Q: The target is a fluoroacetyl-CoA-specific thioesterase-like domain-containing protein from Bacillota.

Target sequence: MKEIKLHTKLTKKITVEESMLASHVGSGIVDVYATPMMIALMENTAAACLNQFLEEGETSVGVMMRTTHDAATPAGMTVTAEVEITAVDRKKVSFHIIARDERDLIGTADHDRFIVKKEAFEAKALSKLENS

Starting minibinder: SIEDMSDEEIKELFRENADGAEVELEADSGFSFYARVELEGNNKTLFLRAVDEDGTEYEFELTMDVDDPEEFYEPAVNLARQFLAEQ

This is the structural model for those sequences.
Amino acid sequence: MKEIKLHTKLTKKITVEESMLASHVGSGIVDVYATPMMIALMENTAAACLNQFLEEGETSVGVMMRTTHDAATPAGMTVTAEVEITAVDRKKVSFHIIARDERDLIGTADHDRFIVKKEAFEAKALSKLENS
Amino acid sequence: SIEDMSDEEIKELFRENADGAEVELEADSGFSFYARVELEGNNKTLFLRAVDEDGTEYEFELTMDVDDPEEFYEPAVNLARQFLAEQ
């Protein structure tokens, strides 16, 4: 991996689609942006931010996410997630994350990722399917 | 297209347009990229707008607090290429 620069920020913007509503994903019965979908946006943005410093064959995996979802967002509204690298400890990288819609702050998170070798990590996980 | 350019060629394009002007970076995959670079003191920012073949727009803003702009351009190139690889 290359030198990871503290305080690197990445912002990603998406539009909330009907497939992302709590009623659609099964996390609730209300037609608003689902908490797990907000968390997925937060995580994929953090992964993208970190990936810029990684070499071929490297990736990262999430190991901790502490999140609040503080406001509801309807379909059709845009949401941004802004991630910031706040700490690096060997292969562990920590983020602070803010999500907003067009009117409000809708969530915050602290998130940790570990840098791993993609194929080796997948192979170790798949080995759990072996007969015991 | 961006897929035909070397990383150094893309970095040079960013260097030449670091005045905040928007640059179009064509892609073979049917995406159109529009990039804008701002260098202001230690804050370097890439604004990247991507439009897919269905017209869906994706927006990214990468900010790094680095003294040397050369420490910014490689990550900026990587962001653009990573987005293409993930689509």

A: All the structures and changes in binding that follow are computed, not measured.

Q: Does swapping leucine 79 to histidine make the binder less effective?

A: Yes, far less effective in the prediction. Leu79, on the binder's second helix, rests against the target's Leu10 and Gln52, whereas the mutant has no reliably modelled position on the target. A polar ring probably makes a poor neighbour for that target leucine. The starting design remains the incumbent.

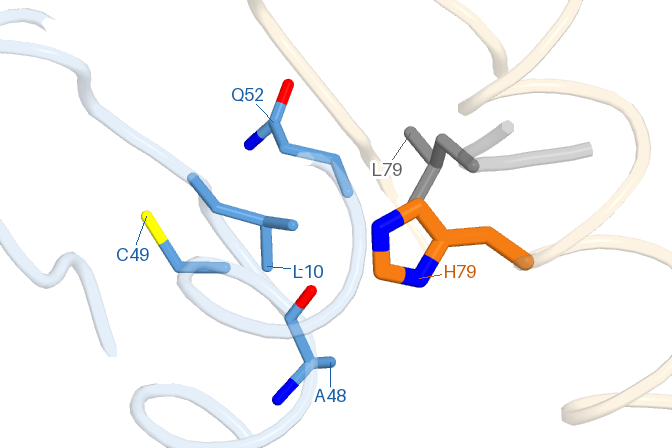
Leucine 79 to histidine, with the old side chain gray, the new one orange, and target Leu10, Ala48, Cys49 and Gln52 blue. The close-ups each come from a single predicted structure, whose polar contacts are dashed; the text follows the consensus of the predictions, so the two can differ.

Q: I'm tempted to drop methionine 64 to threonine. Would I miss a better binder?

A: No, drop it; predicted binding declines sharply. Met64 reaches from the binder's third strand to target Lys5, Thr8 and Phe53. With threonine, no convincing complex emerges, perhaps because a short, branched side chain cannot follow methionine's path among those residues.

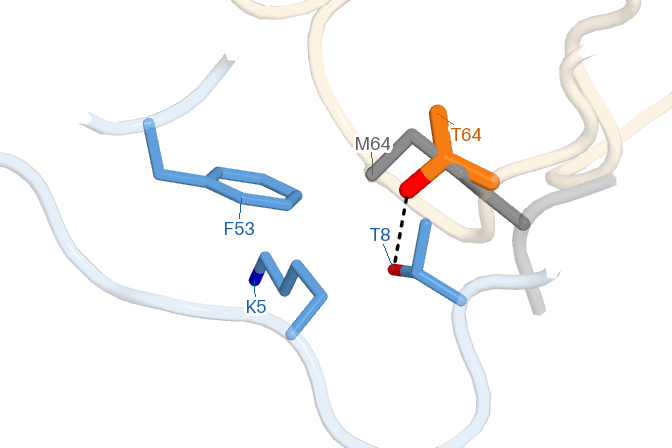
Methionine 64 to threonine, beside target Lys5, Thr8 and Phe53.

Q: Tighter or looser after tyrosine 58 to tryptophan, glutamate 59 to arginine, leucine 79 to lysine and glutamine 82 to methionine?

A: Much looser, by prediction, with no dependable placement. In the incumbent, Glu59 forms a salt bridge with target Lys13, Gln82 hydrogen-bonds to target Asn51, and Tyr58 has no lasting contact. The swaps would reverse that charge, remove that amide and put lysine beside target Leu10, but the blame cannot be divided.

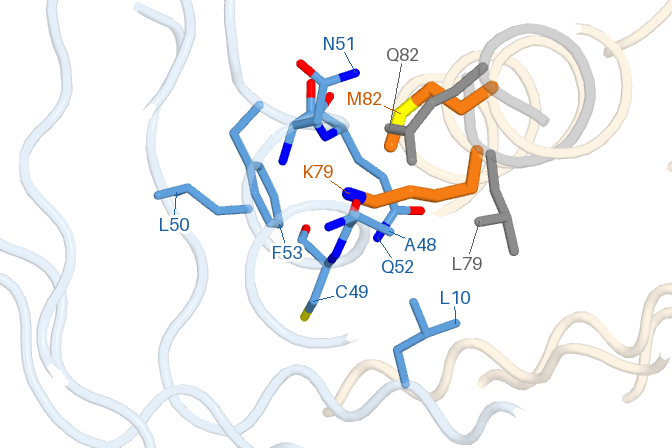
Glutamine 82 to methionine and leucine 79 to lysine, overlaid on the incumbent's pose near target Leu10, Ala48, Asn51 and Gln52.

Q: How would binding shift with glutamate 61 to threonine, methionine 64 to serine, glutamate 74 to glutamine and glutamine 82 to phenylalanine?

A: It is expected to weaken greatly, and the mutant's position is unresolved. Binder Glu61 bonds to target Thr11 through the backbone, which threonine could also do. Likelier costs are losing Met64's packing, Glu74's salt bridge to target Lys2 and Gln82's hydrogen bond, though none is isolated here.

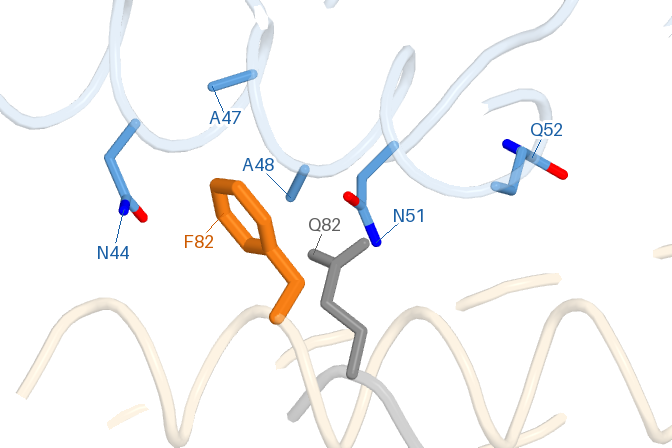
Glutamine 82 to phenylalanine, near target Ala48, Asn51 and Gln52.

Q: Which direction does binding move with leucine 62 to valine?

A: Steeply downward in the prediction, leaving no trustworthy bound arrangement. Binder Leu62 only grazes target Thr8, Lys9 and Leu10, so its contacts don't explain the loss. It may help support the binder's third strand.

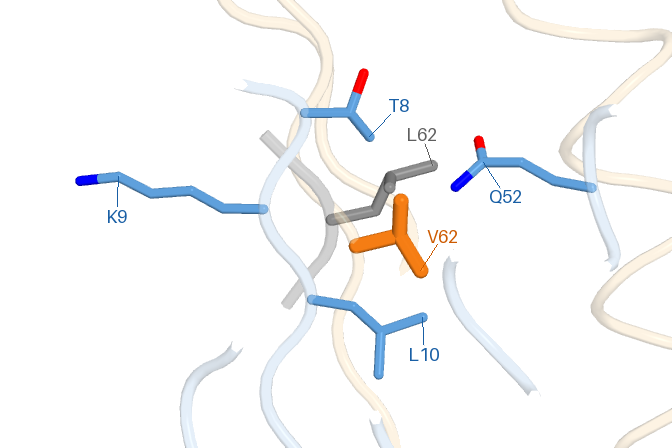
Leucine 62 to valine, with target Thr8, Lys9, Leu10 and Gln52.

Q: How does a mutant with glutamate 59 to glutamine, leucine 62 to glutamate, methionine 64 to tyrosine and leucine 79 to lysine fare against the incumbent?

A: It is predicted to fare far worse, and cannot be placed with confidence. It gives up the charge that pairs with target Lys13 and alters three nonpolar binder residues, each already sensitive to a single swap. Any of these could contribute.

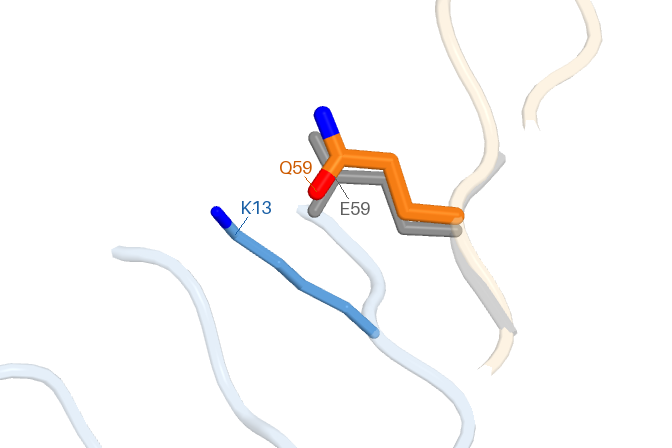
Glutamate 59 to glutamine, superimposed on the incumbent's pose beside target Lys13.

Q: Does glutamate 59 to leucine make the binder less effective?

A: No, it is modelled as about equally effective. Leucine loses the salt bridge to target Lys13 but still lies against it and adds a backbone hydrogen bond. Binder Glu86 also gains a salt bridge to target Lys12, so the changes may cancel. The incumbent stays.

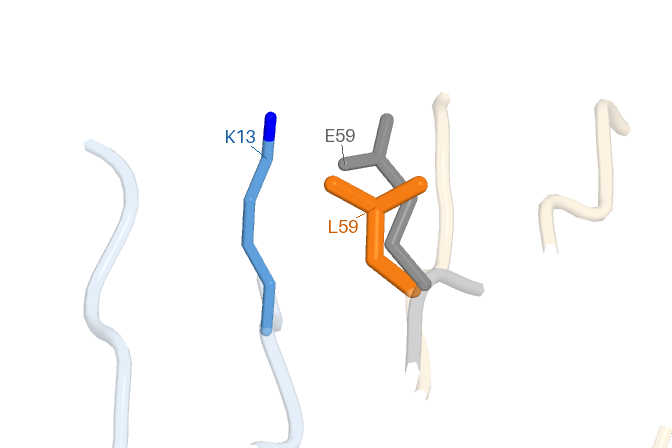
Glutamate 59 to leucine, next to target Lys13.

Q: If I drop phenylalanine 60 to leucine, do I miss a better binder?

A: Yes, keep it; it is predicted to bind better. Leucine touches target Leu10 and Lys12, as phenylalanine does. Elsewhere, binder Pro75 settles against target Gln52 and Phe53, while binder Leu79 leaves Gln52. The smaller side chain may let the helix sit differently. This mutant becomes the incumbent.

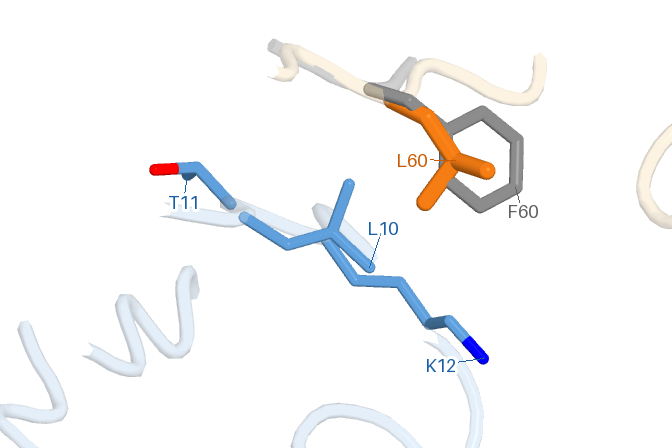
Phenylalanine 60 to leucine, facing target Leu10, Thr11 and Lys12.

Q: Tighter or looser after leucine 62 to arginine, proline 75 to phenylalanine, asparagine 78 to glutamate and glutamine 82 to glutamate?

A: Far looser, as computed, with no credible docking. The incumbent's Leu62, Pro75 and Asn78 all touch target Gln52, and its Gln82 bonds to target Asn51. Three new charges and a bulky ring plausibly disrupt this close fit against the target's helix.

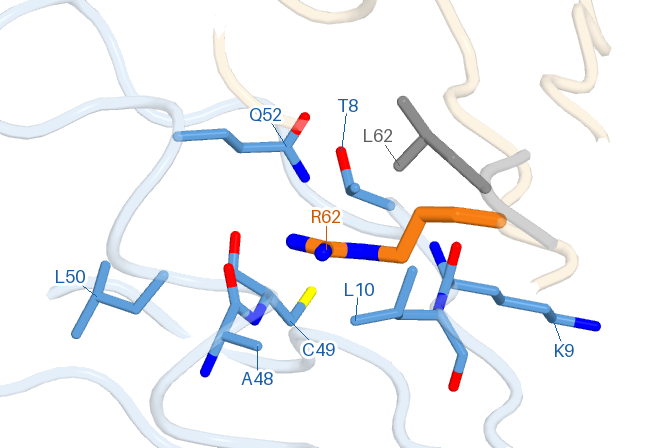
Leucine 62 to arginine, overlaid on the incumbent's pose near target Thr8, Leu10 and Gln52.

Q: How would binding shift if the binder took on proline 75 to glutamine?

A: It would likely weaken, according to the prediction. Glutamine keeps proline's contact with target Phe53 but not with Gln52, and binder Glu71 stops packing against target Lys5. The compact proline ring seems to fit here better than a flexible, polar chain.

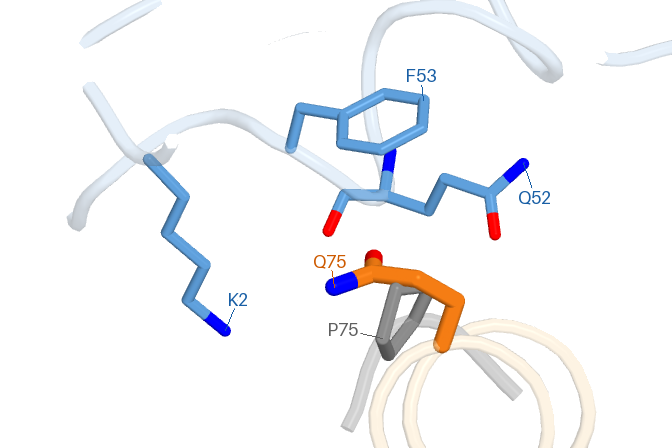
Proline 75 to glutamine, with target Lys2, Gln52 and Phe53.

Q: Which way does binding move with glutamate 61 to isoleucine, methionine 64 to phenylalanine, valine 66 to leucine and proline 75 to leucine?

A: Predicted binding moves far downward, and the complex becomes uncertain. The incumbent's Met64 and Val66 meet target Lys5, while its Met64 and Pro75 meet target Phe53. Every replacement is hydrophobic, which suggests that greasiness cannot substitute for shape.

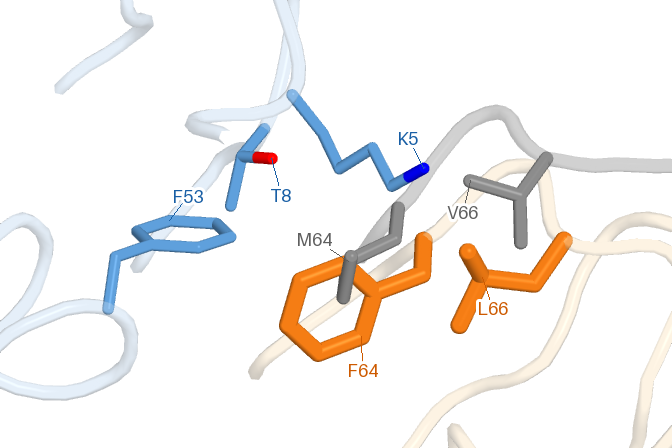
Methionine 64 to phenylalanine and valine 66 to leucine, beside target Lys5, Thr8 and Phe53.

Q: How does asparagine 78 to arginine fare against the incumbent?

A: About equally, in the prediction. Arginine keeps asparagine's packing and hydrogen bond with target Gln52, and also bonds to the backbone of target Asn51 and Leu54. However, its positive charge approaches target Lys2, possibly offsetting the gain. Binder Leu79 regains target Gln52, while binder Pro75 loses target Phe53. Asn78 stays.

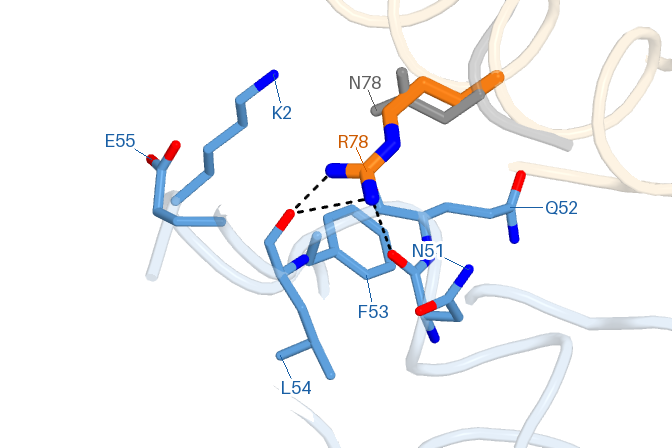
Asparagine 78 to arginine, among target Lys2, Asn51, Gln52 and Leu54.

Q: Does methionine 64 to aspartate render the binder less effective?

A: Yes, much less so by computation. Methionine's contacts with target Lys5, Thr8 and Phe53 give way to no clear binding mode. Despite the nearby lysine, a short carboxylate probably cannot replace nonpolar packing, and it is costly to take out of water.

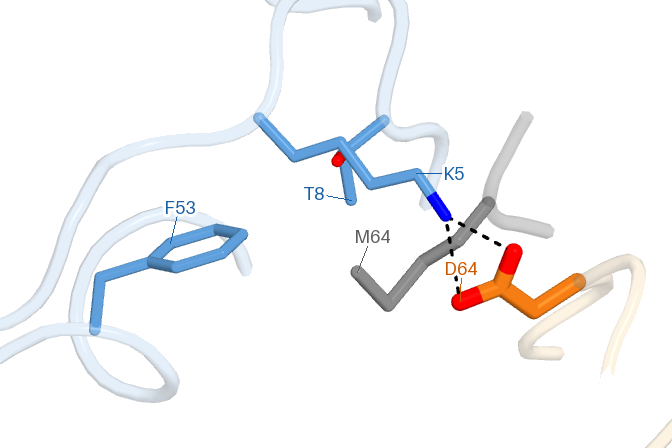
Methionine 64 to aspartate, near target Lys5, Thr8 and Phe53.

Q: Would leaving out methionine 64 to phenylalanine, on its own, mean missing a better binder?

A: No, leave it out; expected binding falls a long way, again without a reliable complex. The patch formed by target Lys5, Thr8 and Phe53 apparently needs more than a hydrophobic partner. Methionine's slender, flexible chain may fit where neither rings nor short side chains do.

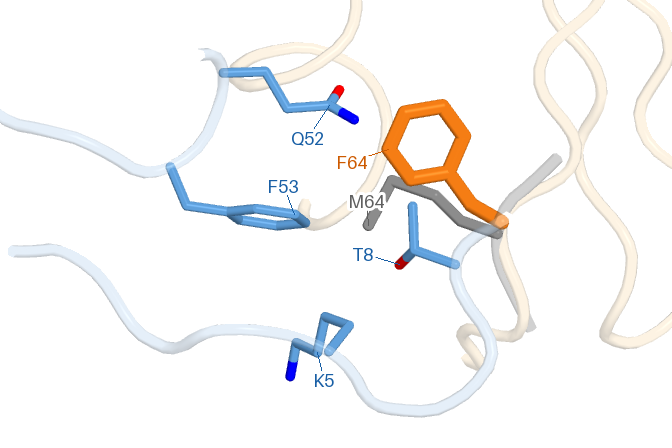
Methionine 64 to phenylalanine, laid over the incumbent's pose with target Lys5, Thr8, Gln52 and Phe53.

Q: Tighter or looser after valine 66 to tryptophan?

A: Much looser, as modelled. This binder loop residue still touches target Lys5, but binder Glu71 loses its packing there, and binder Pro75 loses target Gln52 and Phe53. Binder Glu59 gains packing on target Lys13, and binder Glu86 a salt bridge to target Lys12. The large ring may tip the binder toward that end of the interface.

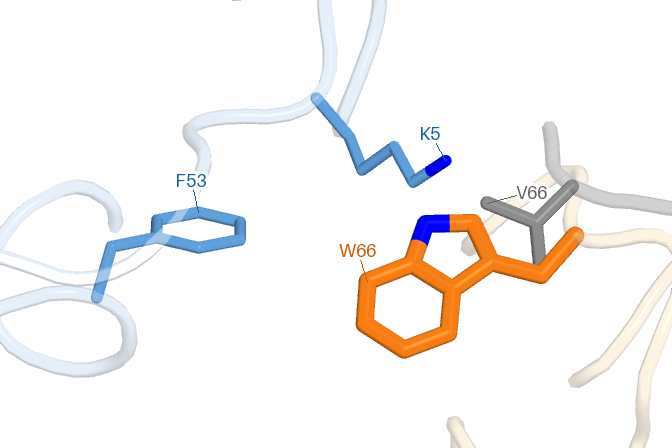
Valine 66 to tryptophan, beside target Lys5 and Phe53.

Q: How would binding shift with threonine 63 to glutamate?

A: It is predicted to strengthen. The backbone hydrogen bond to target Lys9 persists, and the longer side chain now lies against that lysine. Opposite charges might help, but no salt bridge appears, so added packing is the simpler inference. Glu63 joins Leu60 in the new incumbent.

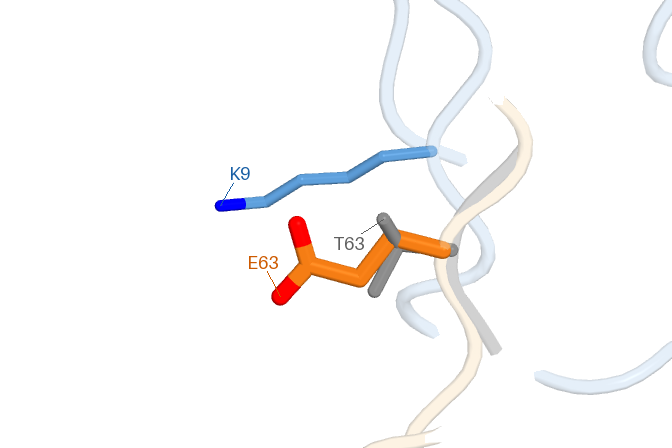
Threonine 63 to glutamate, next to target Lys9.

Q: Which direction does binding move with phenylalanine 31 to valine, leucine 60 to glutamine, glutamate 63 to leucine and aspartate 65 to isoleucine?

A: Upward, by prediction. Binder position 31 makes no steady target contact either way. Gln60 keeps target Lys12 but loses Leu10, Leu63 preserves the backbone bond and packing with target Lys9, and Ile65 newly brushes target His7. Binder Glu59 gains a backbone bond to target Lys13, and binder Glu86 a salt bridge to target Lys12. No single swap can take the credit, and all four pass into the incumbent.

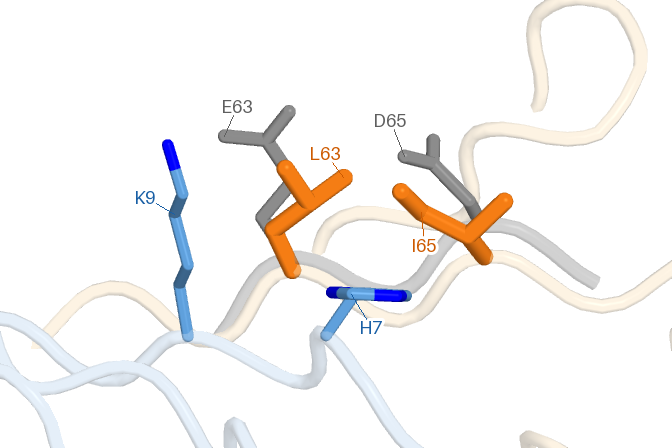
Glutamate 63 to leucine and aspartate 65 to isoleucine, with target His7 and Lys9.

Q: Briefly, how does glutamate 61 to lysine fare against that incumbent?

A: Its computed binding is about the same. The hydrogen bond to target Thr11 runs between backbones, which probably explains why reversing the charge is tolerated. Binder Leu79 gains contact with target Gln52, binder Pro75 loses target Gln52 and Phe53, and binder Gln82 loses a bond to target Ala48's backbone. The swap is not kept.

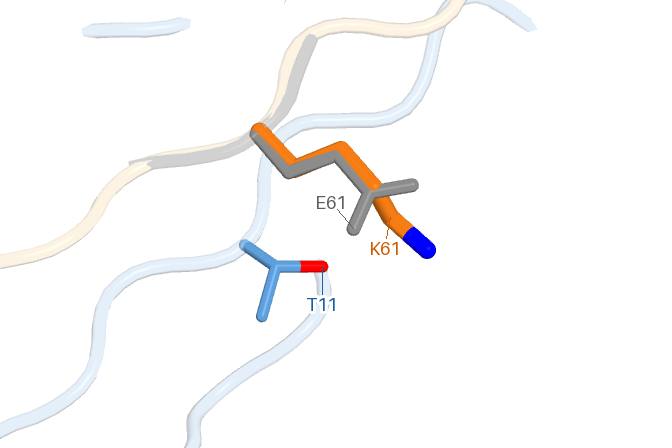
Glutamate 61 to lysine, opposite target Thr11.

Q: Which design comes out best overall?

A: The one carrying Val31, Gln60, Leu63 and Ile65. It is predicted to bind far better than the starting design, with a confidently modelled interface.

Its sequence is: SIEDMSDEEIKELFRENADGAEVELEADSGVSFYARVELEGNNKTLFLRAVDEDGTEYEQELLMIVDDPEEFYEPAVNLARQFLAEQ

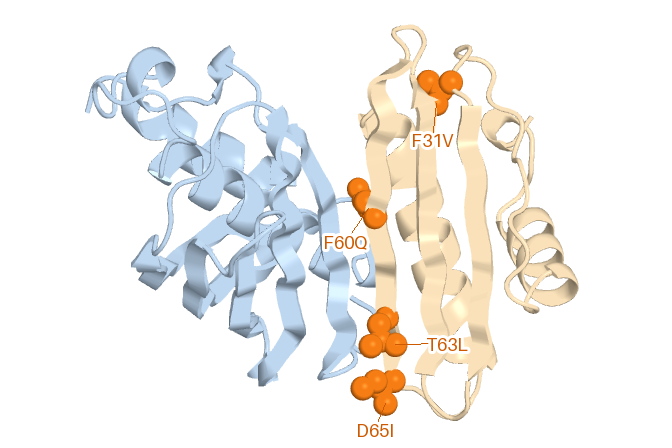
The whole final complex, with the target pale blue, the binder pale orange and the side chains that differ from the start as orange spheres.

Q: What does this target want from a binder?

A: The predictions favor a strand paired with the target's own, with binder positions 59, 61 and 63 making backbone bonds to target Lys13, Thr11 and Lys9. These side chains have some freedom: glutamate or leucine at 59, glutamate or lysine at 61, and at 63 one that reaches along Lys9, as glutamate and leucine do. At 60, leucine is favored over phenylalanine, while glutamine is supported only in combination.

They also favor a closely fitted binder helix, with compact Pro75 against target Gln52 and Phe53, nonpolar Leu79 against target Leu10, and hydrogen-bond donors at 78 and 82 facing target Gln52, Asn51 and Ala48. Around the edges, binder glutamates 59, 71, 74 and 86 pair with target lysines 13, 5, 2 and 12.

Above all, the predictions favor keeping the binder's flexible Met64 against target Lys5, Thr8 and Phe53, flanked by Leu62 and a small Val66. They argue against short, charged or aromatic replacements at 64, shortening 62, a bulky ring at 66, and polar substitutes at 75 or 79.